# Shaping a minibinder against Brevundimonas TonB

The target is the energy transducer TonB from Brevundimonas, possibly one domain of it: MAQARWKTPPAIGEDSIPTKALEEGVSGEATISCTATALGVVDTCSIESERPEGYGFGQAAITILQSGALHPSEDGEAIAAFRTRIPFNVEELPPPAPIRSPEWERAPRPTANDYPQRAIDAGVSGGAAITCIAAASGIPENCQVLQEKPEGYGFGEAALKIVKRGRLREGDWLPGGSFVVVIPFSIH

The starting binder is a three-helix protein of 67 residues: MEMSDEEAWEFIDYFSEKAFKNYPTARARFERYMKKYKNASPQEILMTLLYFILYFKKKKKQLEEEQ

Folding the sequences together gives this model.
Amino acid sequence: MAQARWKTPPAIGEDSIPTKALEEGVSGEATISCTATALGVVDTCSIESERPEGYGFGQAAITILQSGALHPSEDGEAIAAFRTRIPFNVEELPPPAPIRSPEWERAPRPTANDYPQRAIDAGVSGGAAITCIAAASGIPENCQVLQEKPEGYGFGEAALKIVKRGRLREGDWLPGGSFVVVIPFSIH
Amino acid sequence: MEMSDEEAWEFIDYFSEKAFKNYPTARARFERYMKKYKNASPQEILMTLLYFILYFKKKKKQLEEEQ
């Protein structure tokens, strides 16, 4: 069985881990045998082994390999079967990330008018976690509600408006990277 | 953001309960991951939890769209 000579390497990353393995915290591996066309396009793949079984490692490994391309064959013939072992490590999740709040040039501060009326009427404190993309200018973009505490009182929508008023200090994270912020609401 | 230790723990408890309700292995992995950050403040633990939840949701959604 020949070793693959990748022209475009397969995209192997943490995003490649099967959902069940991620949820159950199970690391594993798969050994896949594939052929390729004379132009280096990955063709027929079969699962030789996956360990443990039942987590989808084999199919995930095939998808990874199909994302790559080999060098075209020198003789114009289809490329003979090659074997690849793909490991899946779940124990390093999530990827290392800063454990601190973003630094703000203009902090997104709640005002009394930001407190959701439904929460005021019910006497409920809480908040929401918001995720955004940091533009190079520090303006939060593509903001979404990650979670609300509790749901049903409008904390997510209120927090979105507040976060969009902020501007991050340039410097500590890559432009275009995701960040998270929590906006709390307290009744005093 | 000015969040007290008590507020941070309330968010940690709520968000982790919701995120891990049916995923006890994910909870255990988060707890193991947090051992790398000896002496983390509650605010730091909260931020790490939220990055873990974000990563988990992104992975789950990506696989559903590929099927």

The site combines target strands around A129, Q147 and V182, a long loop from N89 to P102, and a helical patch around L22. Nothing here is measured in a laboratory: the structures are computed, and so is every verdict. Each variant is made from, and compared with, the incumbent, the best design so far.

## Helix 3 between strands and loop

Problem: What does T48N/L50V do to the starting design?

Solution: It is expected to enhance affinity, and becomes the incumbent. The smaller V50 keeps leucine's packing on target A129 and V180 but gives up L146, while N48 only grazes the target loop. Binder Y23, T25 and A26 now engage target E91. That rearrangement may explain the gain, though neither change can be credited alone.

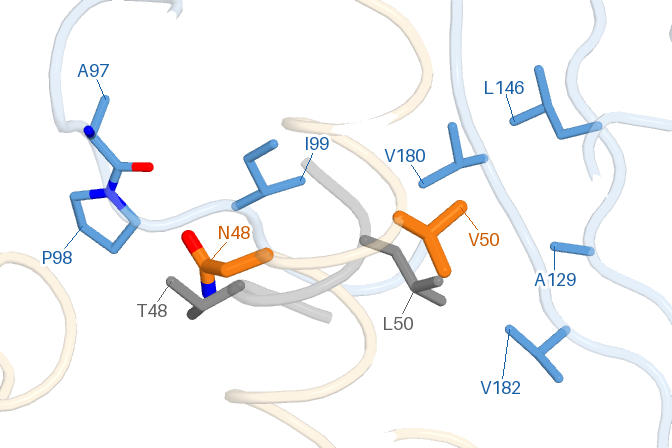
T48N/L50V near target I99, A129, L146 and V180, with old side chains gray, new ones orange and target residues blue. Only one of the repeated predictions is pictured each time, with dashes for its possible hydrogen bonds; some don't hold up in repeat predictions, and the text doesn't count them.

## Helix 1 and the target strands

Problem: How does F15Q/Y33M, which replaces two aromatic rings, compare?

Solution: It is predicted to diminish binding greatly. F15 lies against target A129, Q147, K149 and V182, while Y33 meets target P96 and hydrogen bonds to the A97 backbone. The variant has no reliable modelled placement, so its contacts are unknown. Polar glutamine may be a poor substitute for a broad nonpolar ring.

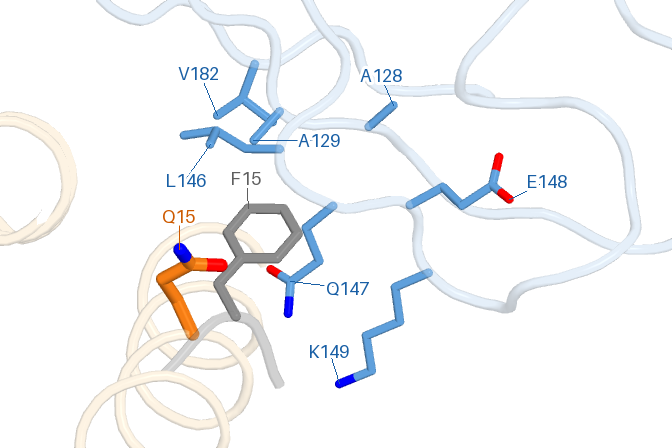
F15Q beside target A129, Q147, K149 and V182.

Problem: What follows from F15L/Y51D?

Solution: A large loss of affinity is predicted. L15 is hydrophobic, yet retains only target Q147 from the ring's contacts. In helix 3, D51 gives up tyrosine's packing on target P94 and I99 and brings a charge near nonpolar surface. Either change could be costly.

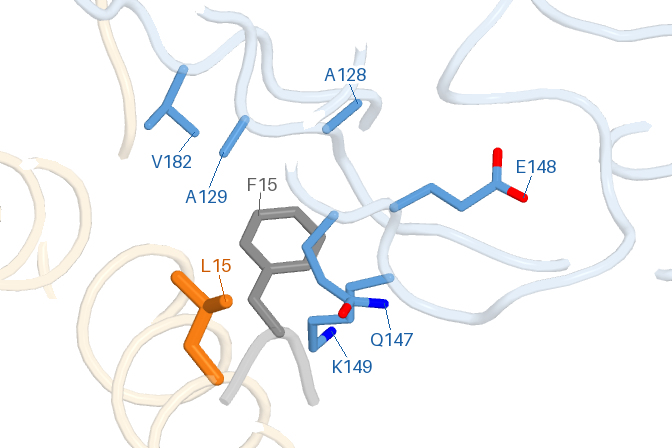
F15L beside target A129, Q147, K149 and V182.

Problem: One helical turn earlier, what is the effect of F11H, paired with P24N in helix 2?

Solution: The pair is expected to reduce affinity sharply. F11 spans target G126, G127, K149, V182 and P184, where the glycines leave room for a ring to approach the backbone. The smaller, more polar H11 keeps only K149. N24 also loses proline's contact with target E14, so the blame may be shared.

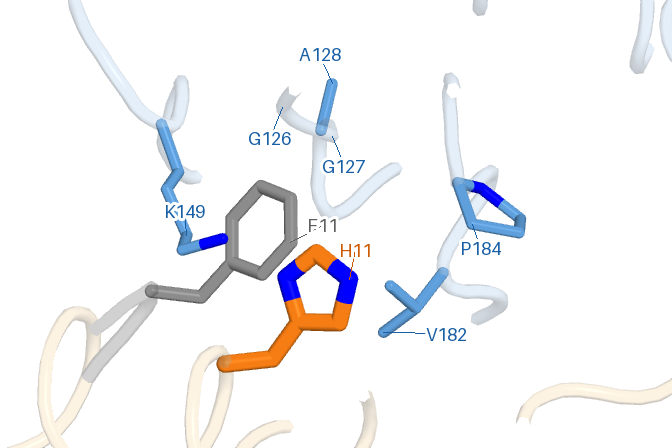
F11H among target G126, G127, K149, V182 and P184.

Problem: How does a histidine at position 15 fare, in F15H/N48S?

Solution: This is predicted to be severely damaging. The variant cannot be placed on the target with confidence. Since N48 only brushes the target loop, the likelier cause is the loss of F15's nonpolar face against the strands.

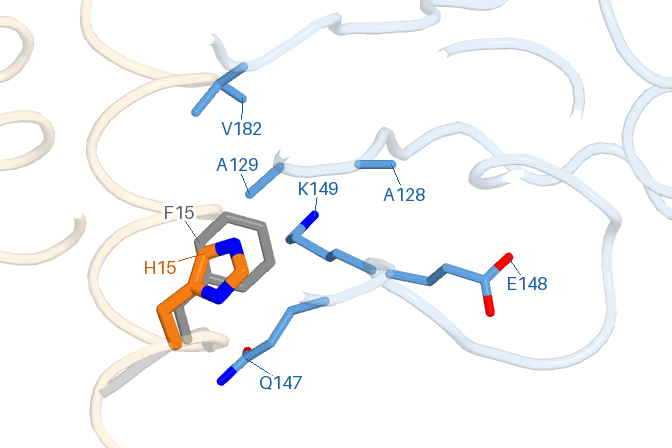
F15H near target A129, Q147 and K149, with the variant laid onto the earlier design's pose.

Problem: What about a larger ring in helix 1 and a charge reversal in helix 3, F11W/K59D?

Solution: Predicted binding falls steeply. W11 preserves phenylalanine's contacts and adds target A128, whereas D59 loses lysine's salt bridge to target E92. Repulsion between the acids is plausible, but tryptophan's bulk may also matter. Binder Y23 and T25 lose contacts with target E91 too.

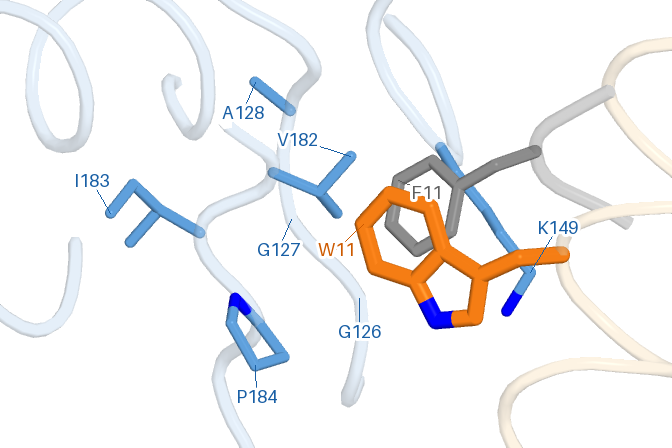
F11W among target G127, A128, K149, V182 and P184.

Problem: Where does F11L/T25K leave the design?

Solution: It is expected to reduce affinity. L11 holds target G127 and K149 but lets go of G126, V182 and P184. K25 loses threonine's packing and its hydrogen bond to target E91, and the binder shifts on the target. Opposite charges do not guarantee a salt bridge.

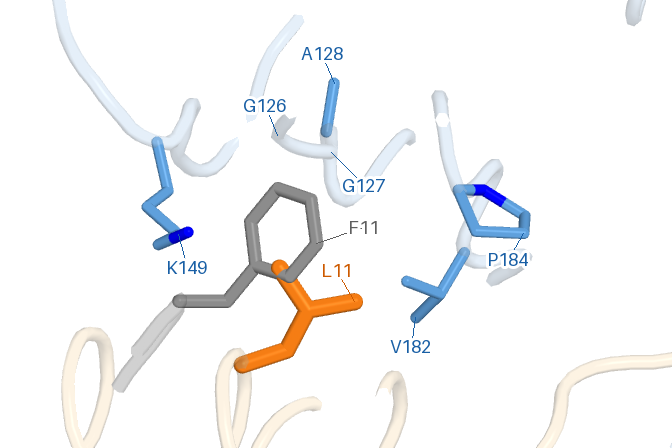
F11L near target G127, K149, V182 and P184.

## The N terminus and helices 2 and 3

Problem: What do the arginines of M1R/K59R bring?

Solution: They are predicted to be tolerated, without displacing the incumbent. R1 gives up methionine's packing on target P184. R59 stays against target E92, though without the salt bridge. That bond therefore seems dispensable, at least while position 59 remains positive.

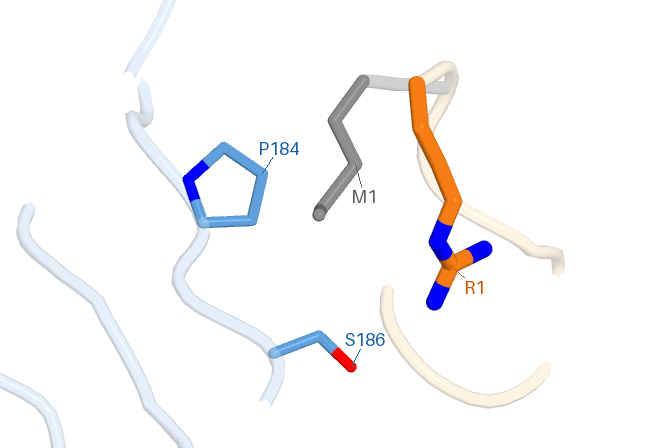
M1R near target P184 and S186.

Problem: What happens when R32V/K36A removes two positive charges from helix 2?

Solution: The variant is predicted to diminish binding. R32 only skims target T19 and L22, V32 packs on target E23, and position 36 has no lasting contact either way. These local contacts explain little. Binder Y23, T25 and A26 lose interactions with target E91, perhaps because less positive charge suits this acidic region poorly.

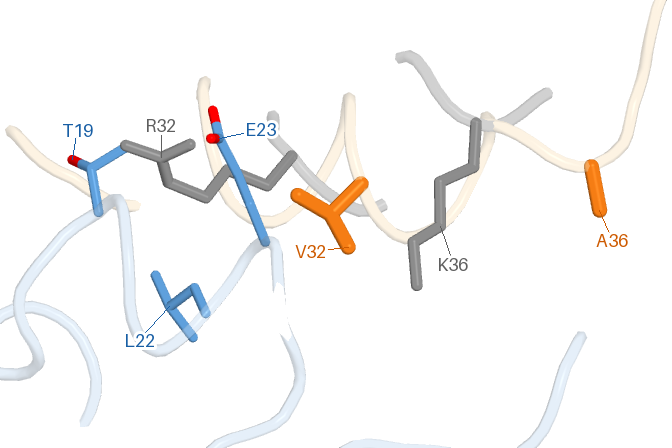
R32V/K36A near target T19, L22 and E23.

Problem: How does helix 3 respond to I53L/L54R?

Solution: Predicted affinity is essentially unchanged, and the incumbent stays. Position 53 brushes target Q147 either way. R54 keeps leucine's packing on target T131 and L146, loses V180, and hydrogen bonds to T131 and S178. Arginine's nonpolar stem and polar tip may offset the lost packing.

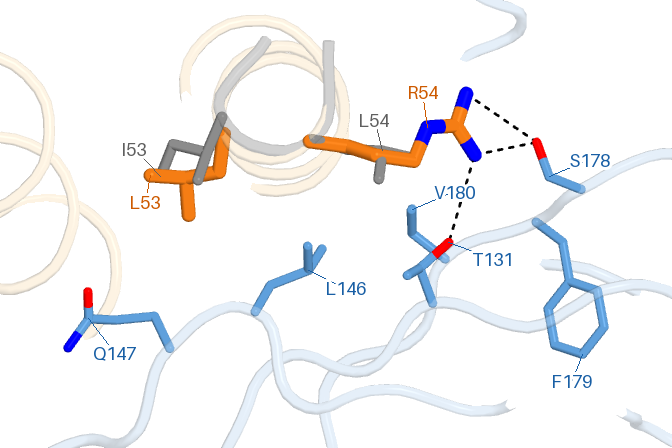
I53L/L54R beside target T131, L146, Q147 and S178.

Problem: What comes of shrinking two hydrophobic side chains with M1S/F52V?

Solution: This is predicted to boost binding, and the new incumbent carries T48N/L50V plus M1S/F52V. S1 leaves target P184, while V52 packs on target L93 and P94 just as phenylalanine does. Binder T25 gains a hydrogen bond to the target E91 backbone. Valine may let the loop settle more snugly, but its effect is not separated from serine's.

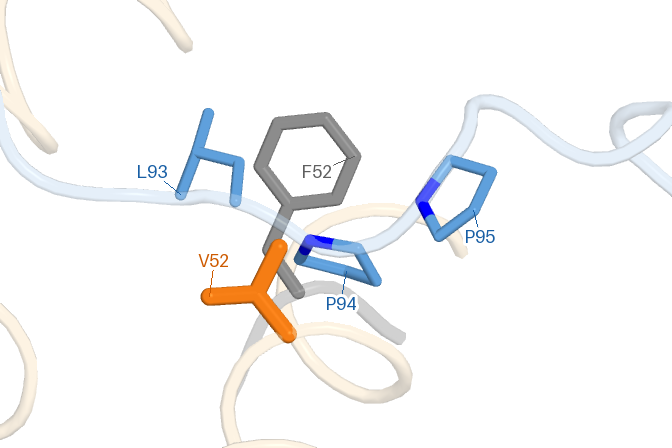
F52V against target L93 and P94.

## Around the long target loop

Problem: On this incumbent, what does Y14F/T25K do?

Solution: It is predicted to be tolerated, and is not carried forward. F14 keeps tyrosine's packing on target K149 and P150, suggesting the hydroxyl is unnecessary. K25 abandons target V90 and the hydrogen bonds to E91, touching target E23 as the binder shifts. The E91 network is apparently replaceable, which makes L11 the stronger suspect in F11L/T25K, although the backgrounds differ.

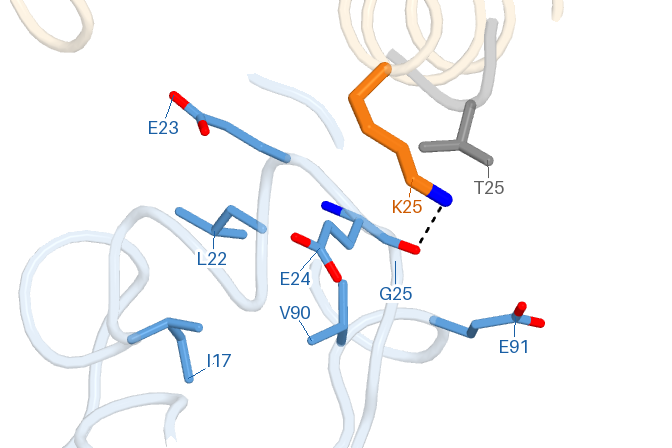
T25K near target E23, V90 and E91.

Problem: What is the result of Y37R/M47I?

Solution: Expected affinity stays about level, so the incumbent remains. In the binder loop before helix 3, R37 reaches target I99, where tyrosine has no stable contact. I47 packs on target V180 as methionine does, so that surface seems to accept either hydrophobic shape.

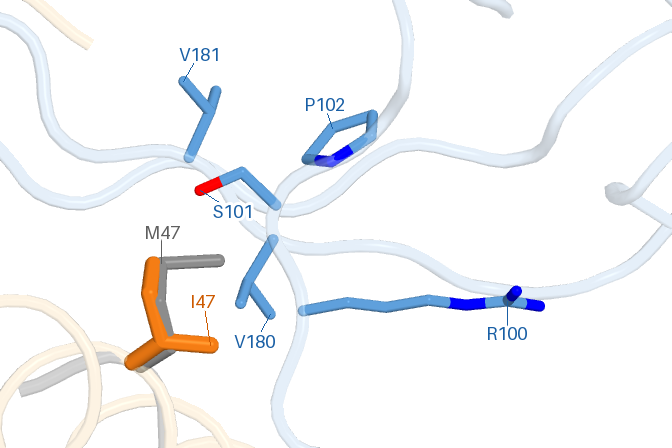
M47I near target S101 and V180.

Problem: How does Y33R/A40L compare?

Solution: It is predicted to be neutral, and is not kept. R33 preserves tyrosine's contact with target P96, adds L93 and hydrogen bonds to the P94 backbone. L40 reaches target I99, unlike alanine, while binder A26 loses target L93. New contacts need not bring a net gain.

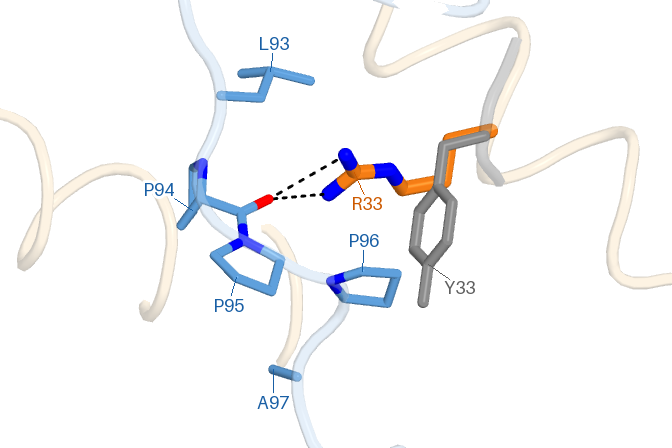
Y33R beside target L93, P94 and P96.

Problem: What about the chemically conservative pair Y33F/I53L?

Solution: It is expected to reduce affinity. F33 still packs on target P96, but L53 loses isoleucine's contact with target Q147, and some helix 2 contacts with target E14 and E91 disappear. I53L is tolerated alongside L54R in an earlier background, so position 33 may prefer a polar tip. The contacts do not settle the cause.

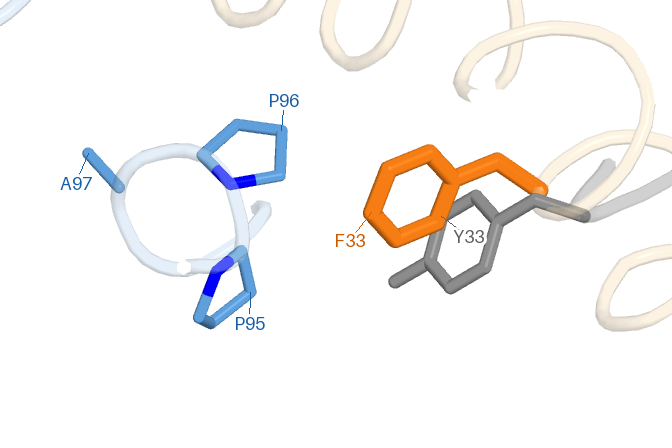
Y33F near target P95, P96 and A97.

## Helix 1 and the start of helix 3

Problem: What does F11I/M47L do?

Solution: The pair is predicted to be tolerated, leaving the incumbent in place. I11 loses the target glycines but holds K149, V182 and P184, while binder F15 gains target A128 and E148. L47 moves from target V180 to R100. Unlike histidine and leucine at position 11, isoleucine keeps V182 and P184, which may matter more than having a ring.

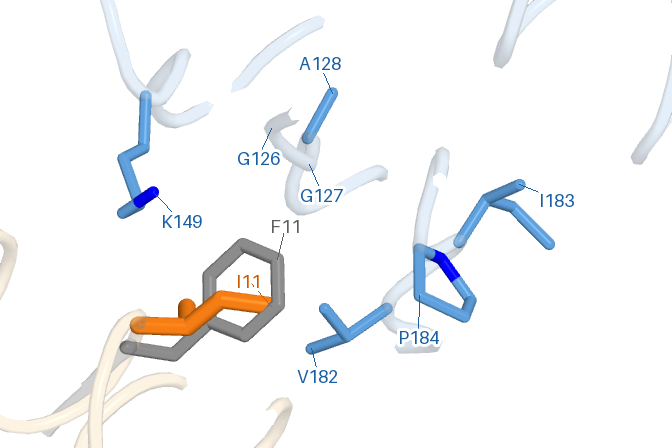
F11I among target G127, K149, V182 and P184.

Problem: How does F15K/Y33L fare?

Solution: It is predicted to diminish binding drastically. No trustworthy bound arrangement emerges to replace F15's packing on the target strands or Y33's on target P96. Lysine would put a positive charge beside target K149. Every replacement of F15 accompanies a large predicted loss, which implicates the ring even though none is tested alone.

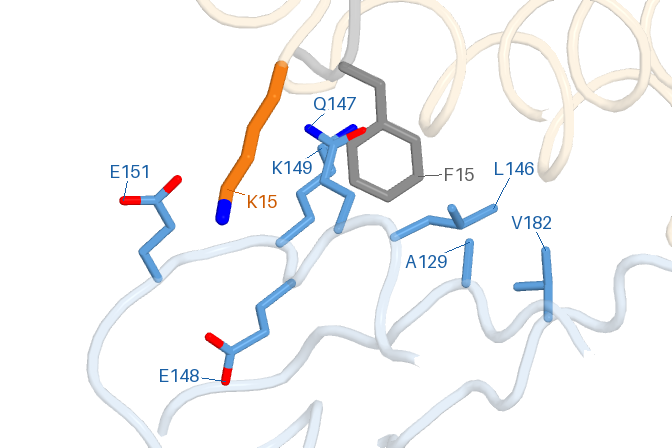
F15K near target A129, Q147 and K149.

Problem: What is the effect of E44R/M47A at the start of helix 3?

Solution: Little change in affinity is expected, and the incumbent stands. E44 packs on target I99 and M47 on target V180, whereas their replacements only graze the target. Binder S1 gains a hydrogen bond to target R109, and binder F15 gains target V182. Either these compensate or the lost packing contributes little.

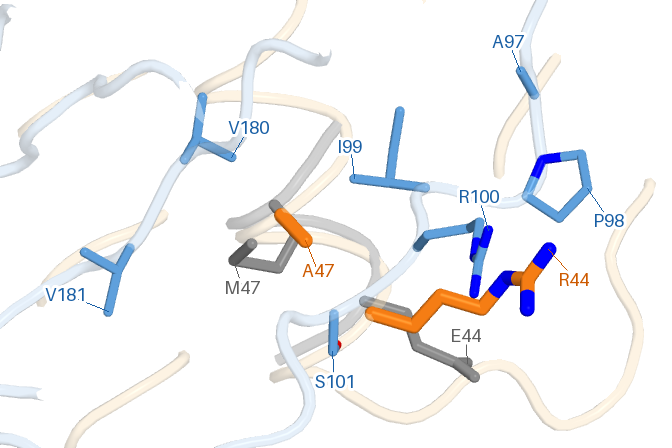
E44R/M47A near target A97, P98, I99 and V180.

## What the target asks of a binder

The best design carries M1S/T48N/L50V/F52V and is predicted to bind better than the start, with a confidently modelled interface: SEMSDEEAWEFIDYFSEKAFKNYPTARARFERYMKKYKNASPQEILMNLVYVILYFKKKKKQLEEEQ

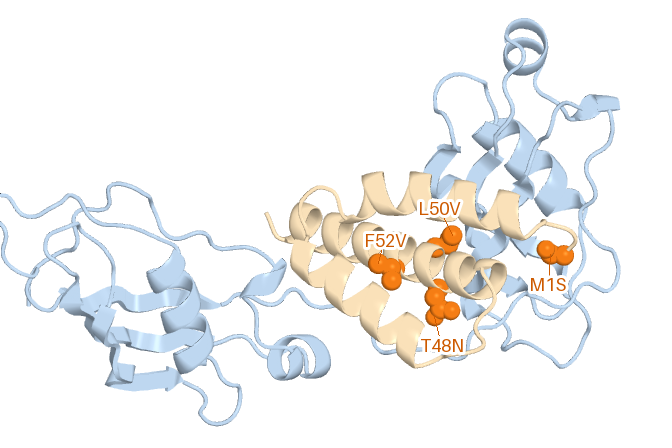
The final complex, with the target pale blue, the binder pale orange and the side chains that differ from the start as orange spheres.

On the target strands, the predictions favor phenylalanine at binder position 15, against target A129, Q147 and K149. Position 11 appears to need a hydrophobic side chain reaching target V182 and P184, either phenylalanine or isoleucine. Position 14 accepts tyrosine or phenylalanine.

In helix 3, they favor compact valines at 50, facing target A129 and V180, and at 52, facing target L93 and P94, each tested only with a partner change. Positions 1, 47 and 54 appear more permissive. Near the acidic part of the site, they favor keeping binder R32, K36 and a positive residue at 59. Tyrosine or arginine suits position 33, beside target P96.

The predictions argue against replacing F15, putting histidine, leucine or possibly tryptophan at 11, introducing aspartate at 51 or 59, and making position 33 purely hydrophobic. Because every change comes paired with another, these remain inferences about individual positions.